Biochemist: What is the target, and where is the site?

Structural biologist: It is a CheW-like domain-containing protein from unclassified Nitrospinota. The site is mostly beta strands, with adjoining loops and a little helix.

Biochemist: The target sequence is: MNLIVFLLENARYSLDVKNVEEIIPLPYITPLANLPSFIRGIINLRGAAVPVVDLRKRIGLKSKSDELNDTVIIVNFHDTITGLIVDRVLYVIDVYEDQFIPPPEMLNGIDVKYMYAAVQVDKQLTVVLNLDNILTLKEREELLGLDVCHADIG

The starting 90-residue minibinder is: MSEEEEEELLEKVREFSAKLRERQEEIAEKKNVEERLEKFKELMREYREFVEEHAEEIEASKNPVYEEVFDMFPIFLVKLYIIYYKKKRR

This is the structural model for those sequences.
Amino acid sequence: MNLIVFLLENARYSLDVKNVEEIIPLPYITPLANLPSFIRGIINLRGAAVPVVDLRKRIGLKSKSDELNDTVIIVNFHDTITGLIVDRVLYVIDVYEDQFIPPPEMLNGIDVKYMYAAVQVDKQLTVVLNLDNILTLKEREELLGLDVCHADIG
Amino acid sequence: MSEEEEEELLEKVREFSAKLRERQEEIAEKKNVEERLEKFKELMREYREFVEEHAEEIEASKNPVYEEVFDMFPIFLVKLYIIYYKKKRR
Repeated sequence: MNLIVFLLENARYSLDVKNVEEIIPLPYITPLANLPSFIRGIINLRGAAVPVVDLRKRIGLKSKSDELNDTVIIVNFHDTITGLIVDRVLYVIDVYEDQFIPPPEMLNGIDVKYMYAAVQVDKQLTVVLNLDNILTLKEREELLGLDVCHADIG
Repeated sequence: MSEEEEEELLEKVREFSAKLRERQEEIAEKKNVEERLEKFKELMREYREFVEEHAEEIEASKNPVYEEVFDMFPIFLVKLYIIYYKKKRR
């Protein structure tokens, strides 16, 4: 399994690379009304409107203002294209399932439901996020409705 | 940190960065996609080890050049890895 490793605040998190389409610098985000608070708005990705998730806010970390070094990880998960805002992308690691350990019960106040596992790399603990709980079926269905209505936003 | 120590660190950083770019280009020329992915992970490991070895000197220096090199270069490596990974999956 290949994990993309990134920072949120002071801790390392990761996702399976199989769900990642690309990584881009944080572009201008077009705000939209009536979205959940963890949805920052939409971005223009080569002419397509893509909703972006404030991943800190989604998992219960302290919010921060956008910074120029912020990065968006574009994921394709269950045929839904979504951007995840992260503080910094670090590297890719190769891990095997026998290296997974139970996630810490409490890490920075984050609910364990957002954690699939943990893995230790170079004496640093990395949390593998559970995408099913980051983007629920209901939320993905809502985002698909938004994408149909706002296709080709520039 | 003395001026002499800072100049030595900067020279090491520039030399390592040039070596990484050269190796990235060599890896990109490999015909086997799986071999490219493995070599690219090795390159990222070397990068992590270099940063860890010099972590105290980099922190003490506070030179913006080091932040740019150590912050931006990893993101470019990860972007390239993702491109290669997707080509393997086709």

Structural biologist: Binder helices 2 and 3 face the site. All structures and binding changes here are computed, with no laboratory measurement. Each mutant is compared with the parent sequence, the best design up to that point.

Biochemist: What does K41Y do, in helix 2?

Structural biologist: Predicted binding is reduced. Binder K41 forms a salt bridge with target D94, which a neutral tyrosine cannot replace. The mutant has no reliable pose, so that explanation is tentative.

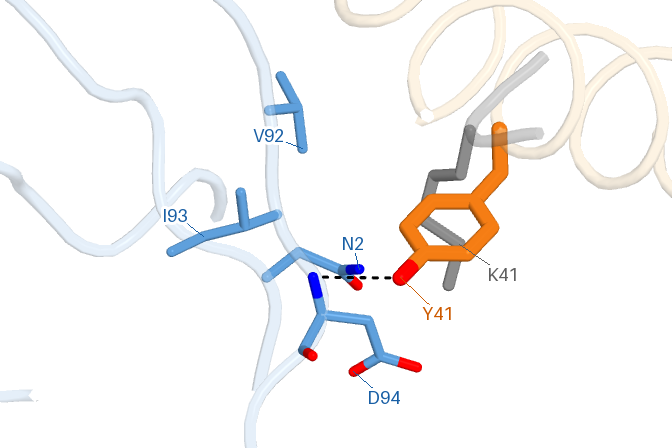
K41Y near target N2 and D94, with the old side chain gray, the new one orange and target residues blue. These views use one predicted model apiece and draw its polar contacts as dashes; a bond that most other predictions lack is treated as absent in the text.

Biochemist: And Y85F, in helix 3?

Structural biologist: Predicted binding is essentially unchanged. Either ring rests against target V17 and K18, so the hydroxyl seems dispensable. The parent keeps Y85.

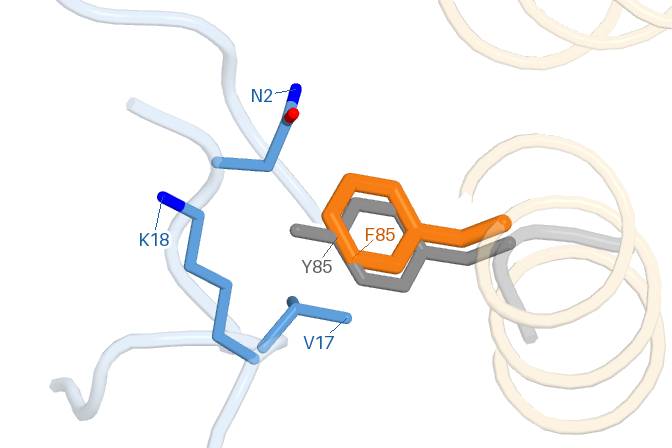
Y85F beside target N2, V17 and K18.

Biochemist: What about E38D/R48K/K79Y?

Structural biologist: The calculation strongly disfavors it. In the parent, E38 lies near the like-charged target D94, R48 touches target Y91 and pairs with D122, and K79 lies against target I23. With three mutations and no dependable pose, the blame cannot be assigned.

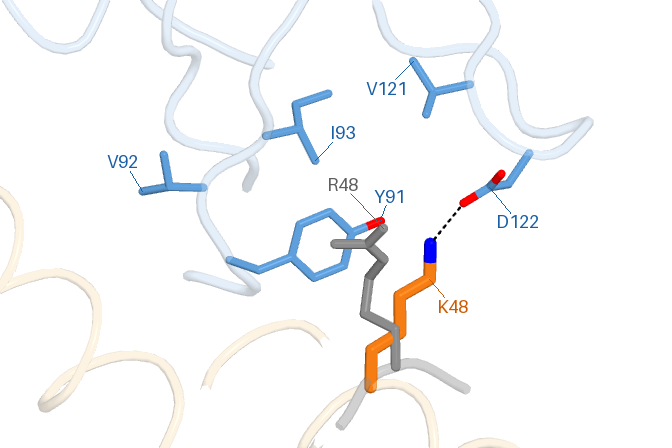
R48K with target Y91, V121 and D122.

Biochemist: K79E on its own?

Structural biologist: Predicted binding is sharply reduced. The lysine's contact with target I23 gives way to an uncertain pose. A carboxylate may be unwelcome beside that nonpolar side chain.

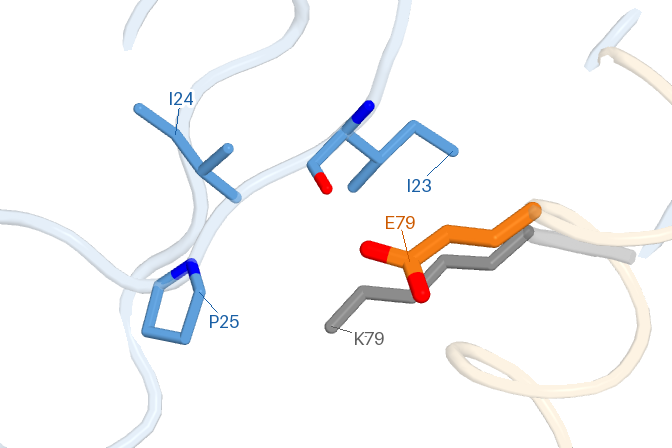
K79E near target I23, I24 and P25.

Biochemist: How does E67H fare, in helix 3?

Structural biologist: Predicted binding is greatly improved, and this becomes the parent sequence. Neither side chain touches the target consistently, so the effect looks indirect. Elsewhere, binder E52 gains a hydrogen bond to target Y91, and binder I82 meets target E22.

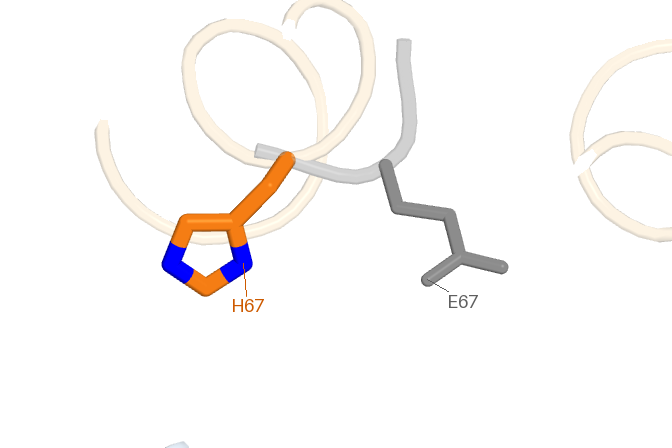
E67H, with no target residue close enough to draw.

Biochemist: What happens with E52H, in helix 2?

Structural biologist: It is strongly disfavored by the calculation. The glutamate makes a salt bridge with target R12 besides its hydrogen bond to Y91, whereas histidine only grazes target D122. Losing the charge pair is a likely cause, and some helix 3 packing goes too.

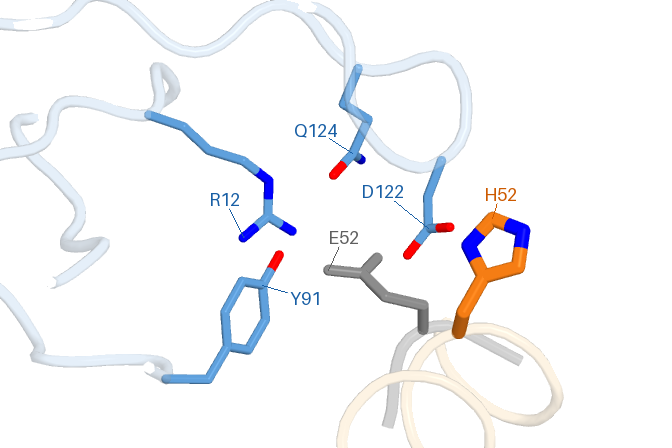
E52H among target R12, Y91, D122 and Q124.

Biochemist: And E8K/R48V/E52D?

Structural biologist: Predicted binding is greatly reduced. Position 8, in helix 1, has no lasting target contact either way. V48 still touches target Y91 but loses I93 and the D122 salt bridge. The shorter D52 gives up target R12 and Y91 and sits near the like-charged D122. This mutant cannot separate those effects.

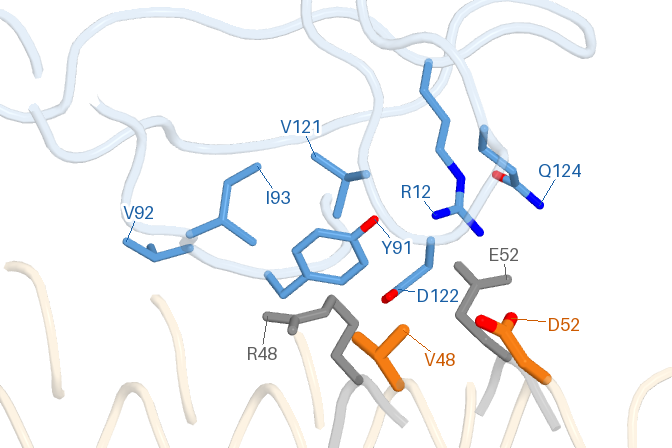
R48V/E52D with target R12, Y91, I93 and D122.

Biochemist: What does P64E do, in helix 3?

Structural biologist: The calculation disfavors it heavily. Neither residue holds a target contact, yet binder E52 loses its links to target R12 and Y91. Although binder Y66 gains a hydrogen bond to target R88, the proline may be needed to set how the helices sit.

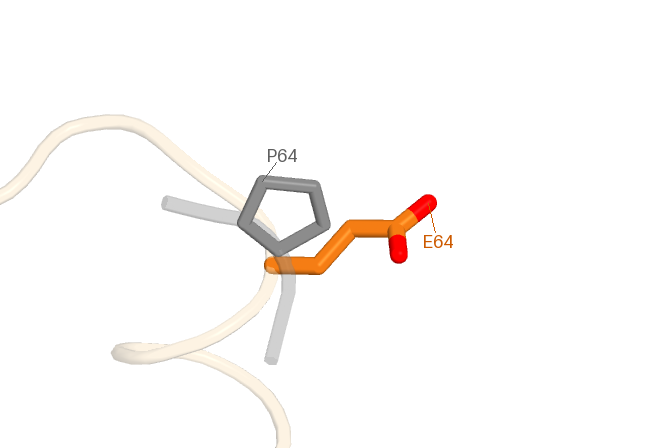
P64E, with no target residue within drawing range.

Biochemist: What about R48V alone?

Structural biologist: Predicted binding is reduced by a large margin, so this mutation is damaging by itself. Valine keeps target Y91 but loses I93 and the salt bridge to D122. Arginine probably suits this spot because its long stem covers nonpolar surface while its tip reaches the acid.

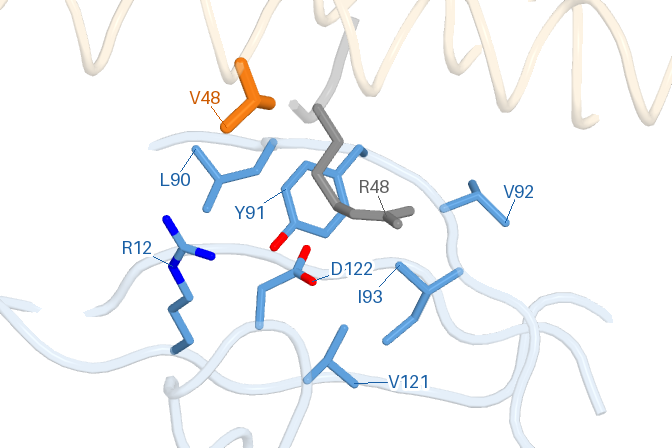
R48V facing target Y91, I93 and D122.

Biochemist: And K41H?

Structural biologist: It is disfavored by the calculation. Histidine touches target D94 and hydrogen-bonds to target N2, but the salt bridge is gone. Like tyrosine, this mostly neutral ring seems a poor substitute for a positive charge.

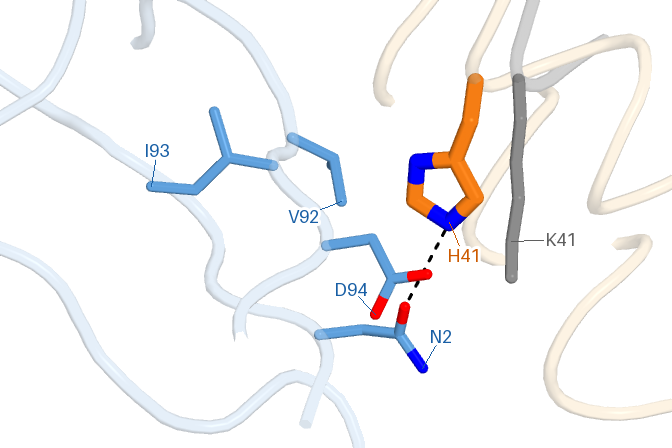
K41H beside target N2 and D94.

Biochemist: How about E68L/P74N/K88A, all in helix 3?

Structural biologist: Predicted binding is improved, and all three enter the parent sequence. Binder positions 68 and 88 have no persistent target contact before or after. P74 touches target L90, while N74 keeps that contact and adds packing and a hydrogen bond at the backbone of target V89. An amide suits an exposed strand edge, but the gain belongs to the group.

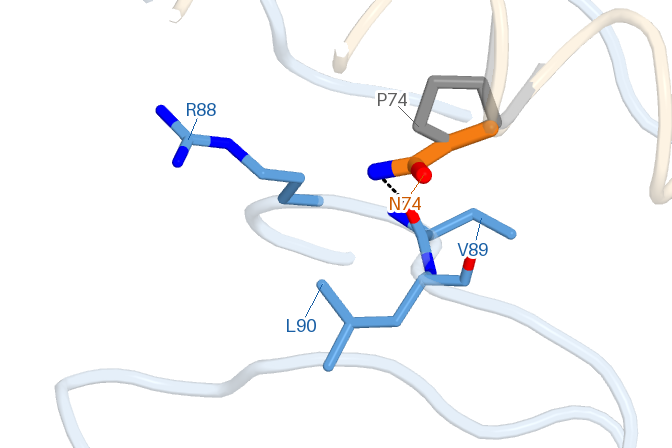
P74N against target R88, V89 and L90.

Biochemist: What comes of Y81F, in helix 3?

Structural biologist: The calculation shows no real change. Phenylalanine loses the hydrogen bond to target N2, but still lies against N2 and V92 and also reaches V17. The ring appears to matter more than the hydroxyl. Y81 stays.

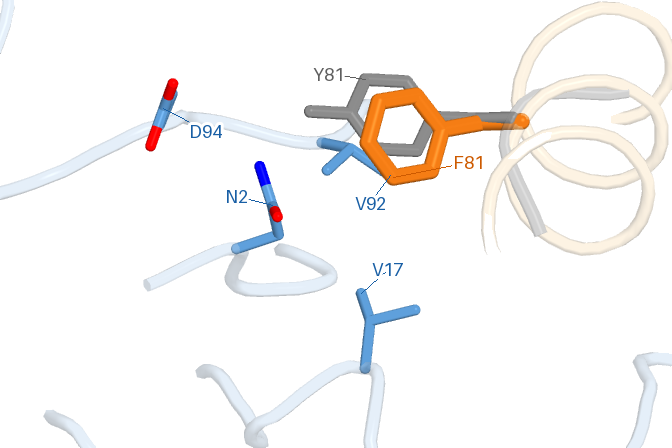
Y81F among target N2, V17 and V92.

Biochemist: And D71H, in the same helix?

Structural biologist: Predicted binding is reduced. Histidine preserves a hydrogen bond to target N69 but loses the aspartate's packing and salt bridge with target R88, which suggests the negative charge matters.

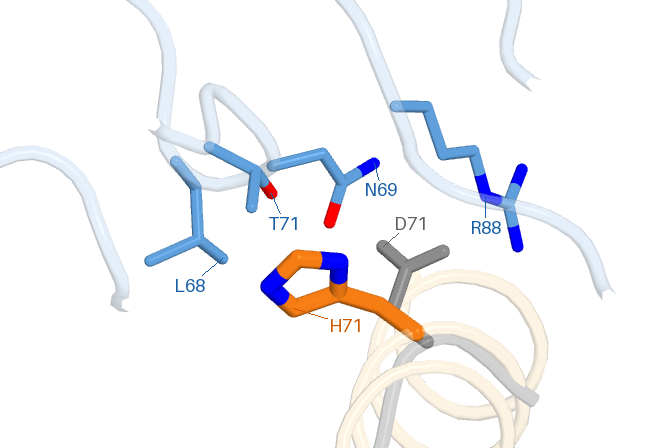
D71H near target N69 and R88.

Biochemist: What does A55L do, in helix 2?

Structural biologist: The calculation favors it, and it joins the parent sequence. Alanine makes no regular contact, whereas leucine reaches target L7 and L90, plausibly filling a hydrophobic gap. Binder V51 and E52 also settle against target Y91.

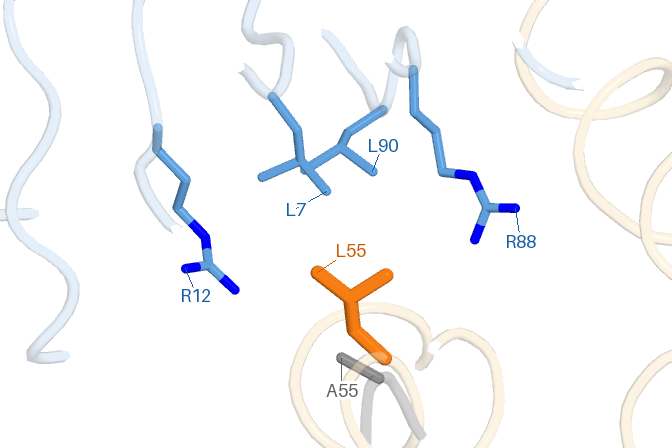
A55L with target L7 and L90, the old binder laid onto the new pose.

Biochemist: What about R48V/E59S/P64E?

Structural biologist: Predicted binding is much reduced. S59, in helix 2, hydrogen-bonds to target R88, which the glutamate only brushes. But V48 loses target I93, V121 and D122, and E64 loses the proline's faint contact with target L68. R48V and P64E are each costly alone in an earlier parent, so E59S cannot be judged.

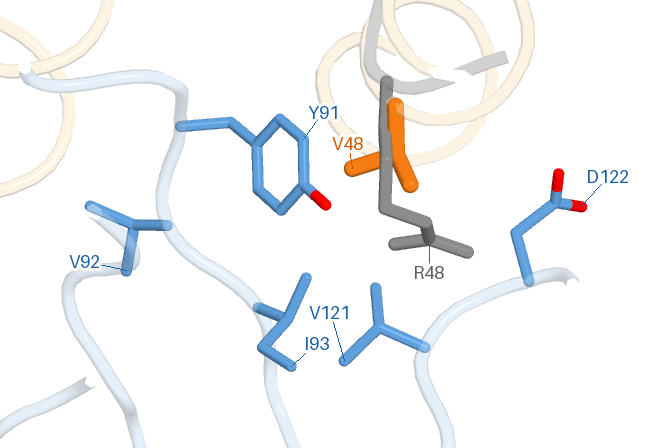
R48V with target Y91, I93, V121 and D122.

Biochemist: And K79S?

Structural biologist: Predicted binding is about unchanged, so K79 stays. Serine scarcely reaches target I23, suggesting that the lysine's packing and charge are dispensable. The trouble with K79E is then more likely the added acid.

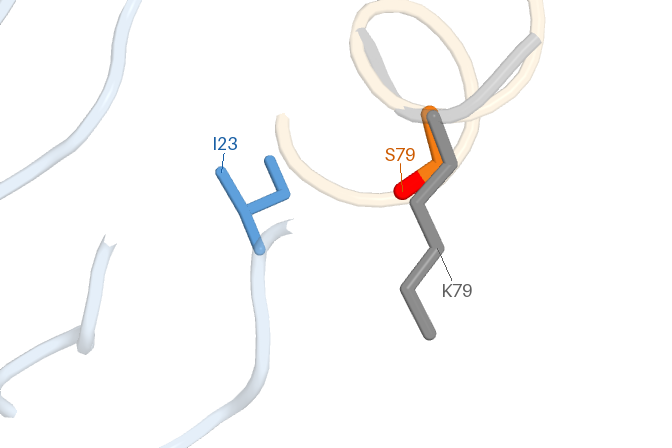
K79S beside target I23.

Biochemist: How does D71M fare?

Structural biologist: The calculation disfavors it. Methionine still touches target N69 but, like histidine, gives up the salt bridge to R88. Binder N74 also loses its hold on target V89 and L90, so the aspartate may steady this stretch of helix.

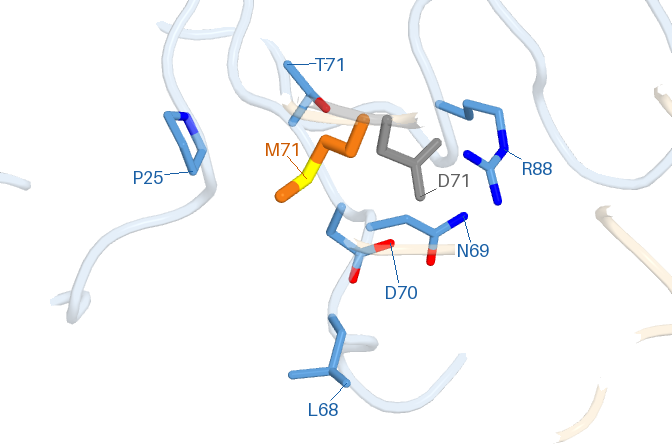
D71M near target N69 and R88.

Biochemist: Which design is best overall?

Structural biologist: The one carrying A55L/E67H/E68L/P74N/K88A. Its predicted binding is greatly improved over the start, and its modelled interface is confident, with H67 now hydrogen-bonding to the backbone of target L68.

Its sequence is: MSEEEEEELLEKVREFSAKLRERQEEIAEKKNVEERLEKFKELMREYREFVEEHLEEIEASKNPVYHLVFDMFNIFLVKLYIIYYKKARR

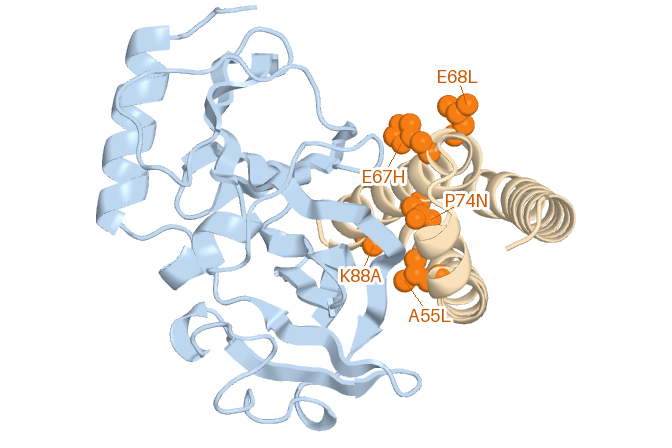
The final complex, target pale blue and binder pale orange, with side chains that differ from the start as orange spheres.

Biochemist: So what does this target want from a binder?

Structural biologist: The predictions favor a hydrophobic center ringed by matched charges. Binder M44, V51 and V78 cover the strand around target Y91 and V92, and leucine at 55 extends that patch to target L7 and L90. Around it, the favored pairs are binder K41 with target D94, R48 with D122, E52 with R12, and D71 with R88.

The calculation also favors histidine at binder position 67 and proline at 64, apparently through indirect effects, and asparagine at 74 as part of a group. Either tyrosine or phenylalanine serves at 81 and 85, and 79 tolerates serine. It disfavors glutamate at 64 or 79, and swapping any of those paired charges for a neutral side chain, even one that still touches the target.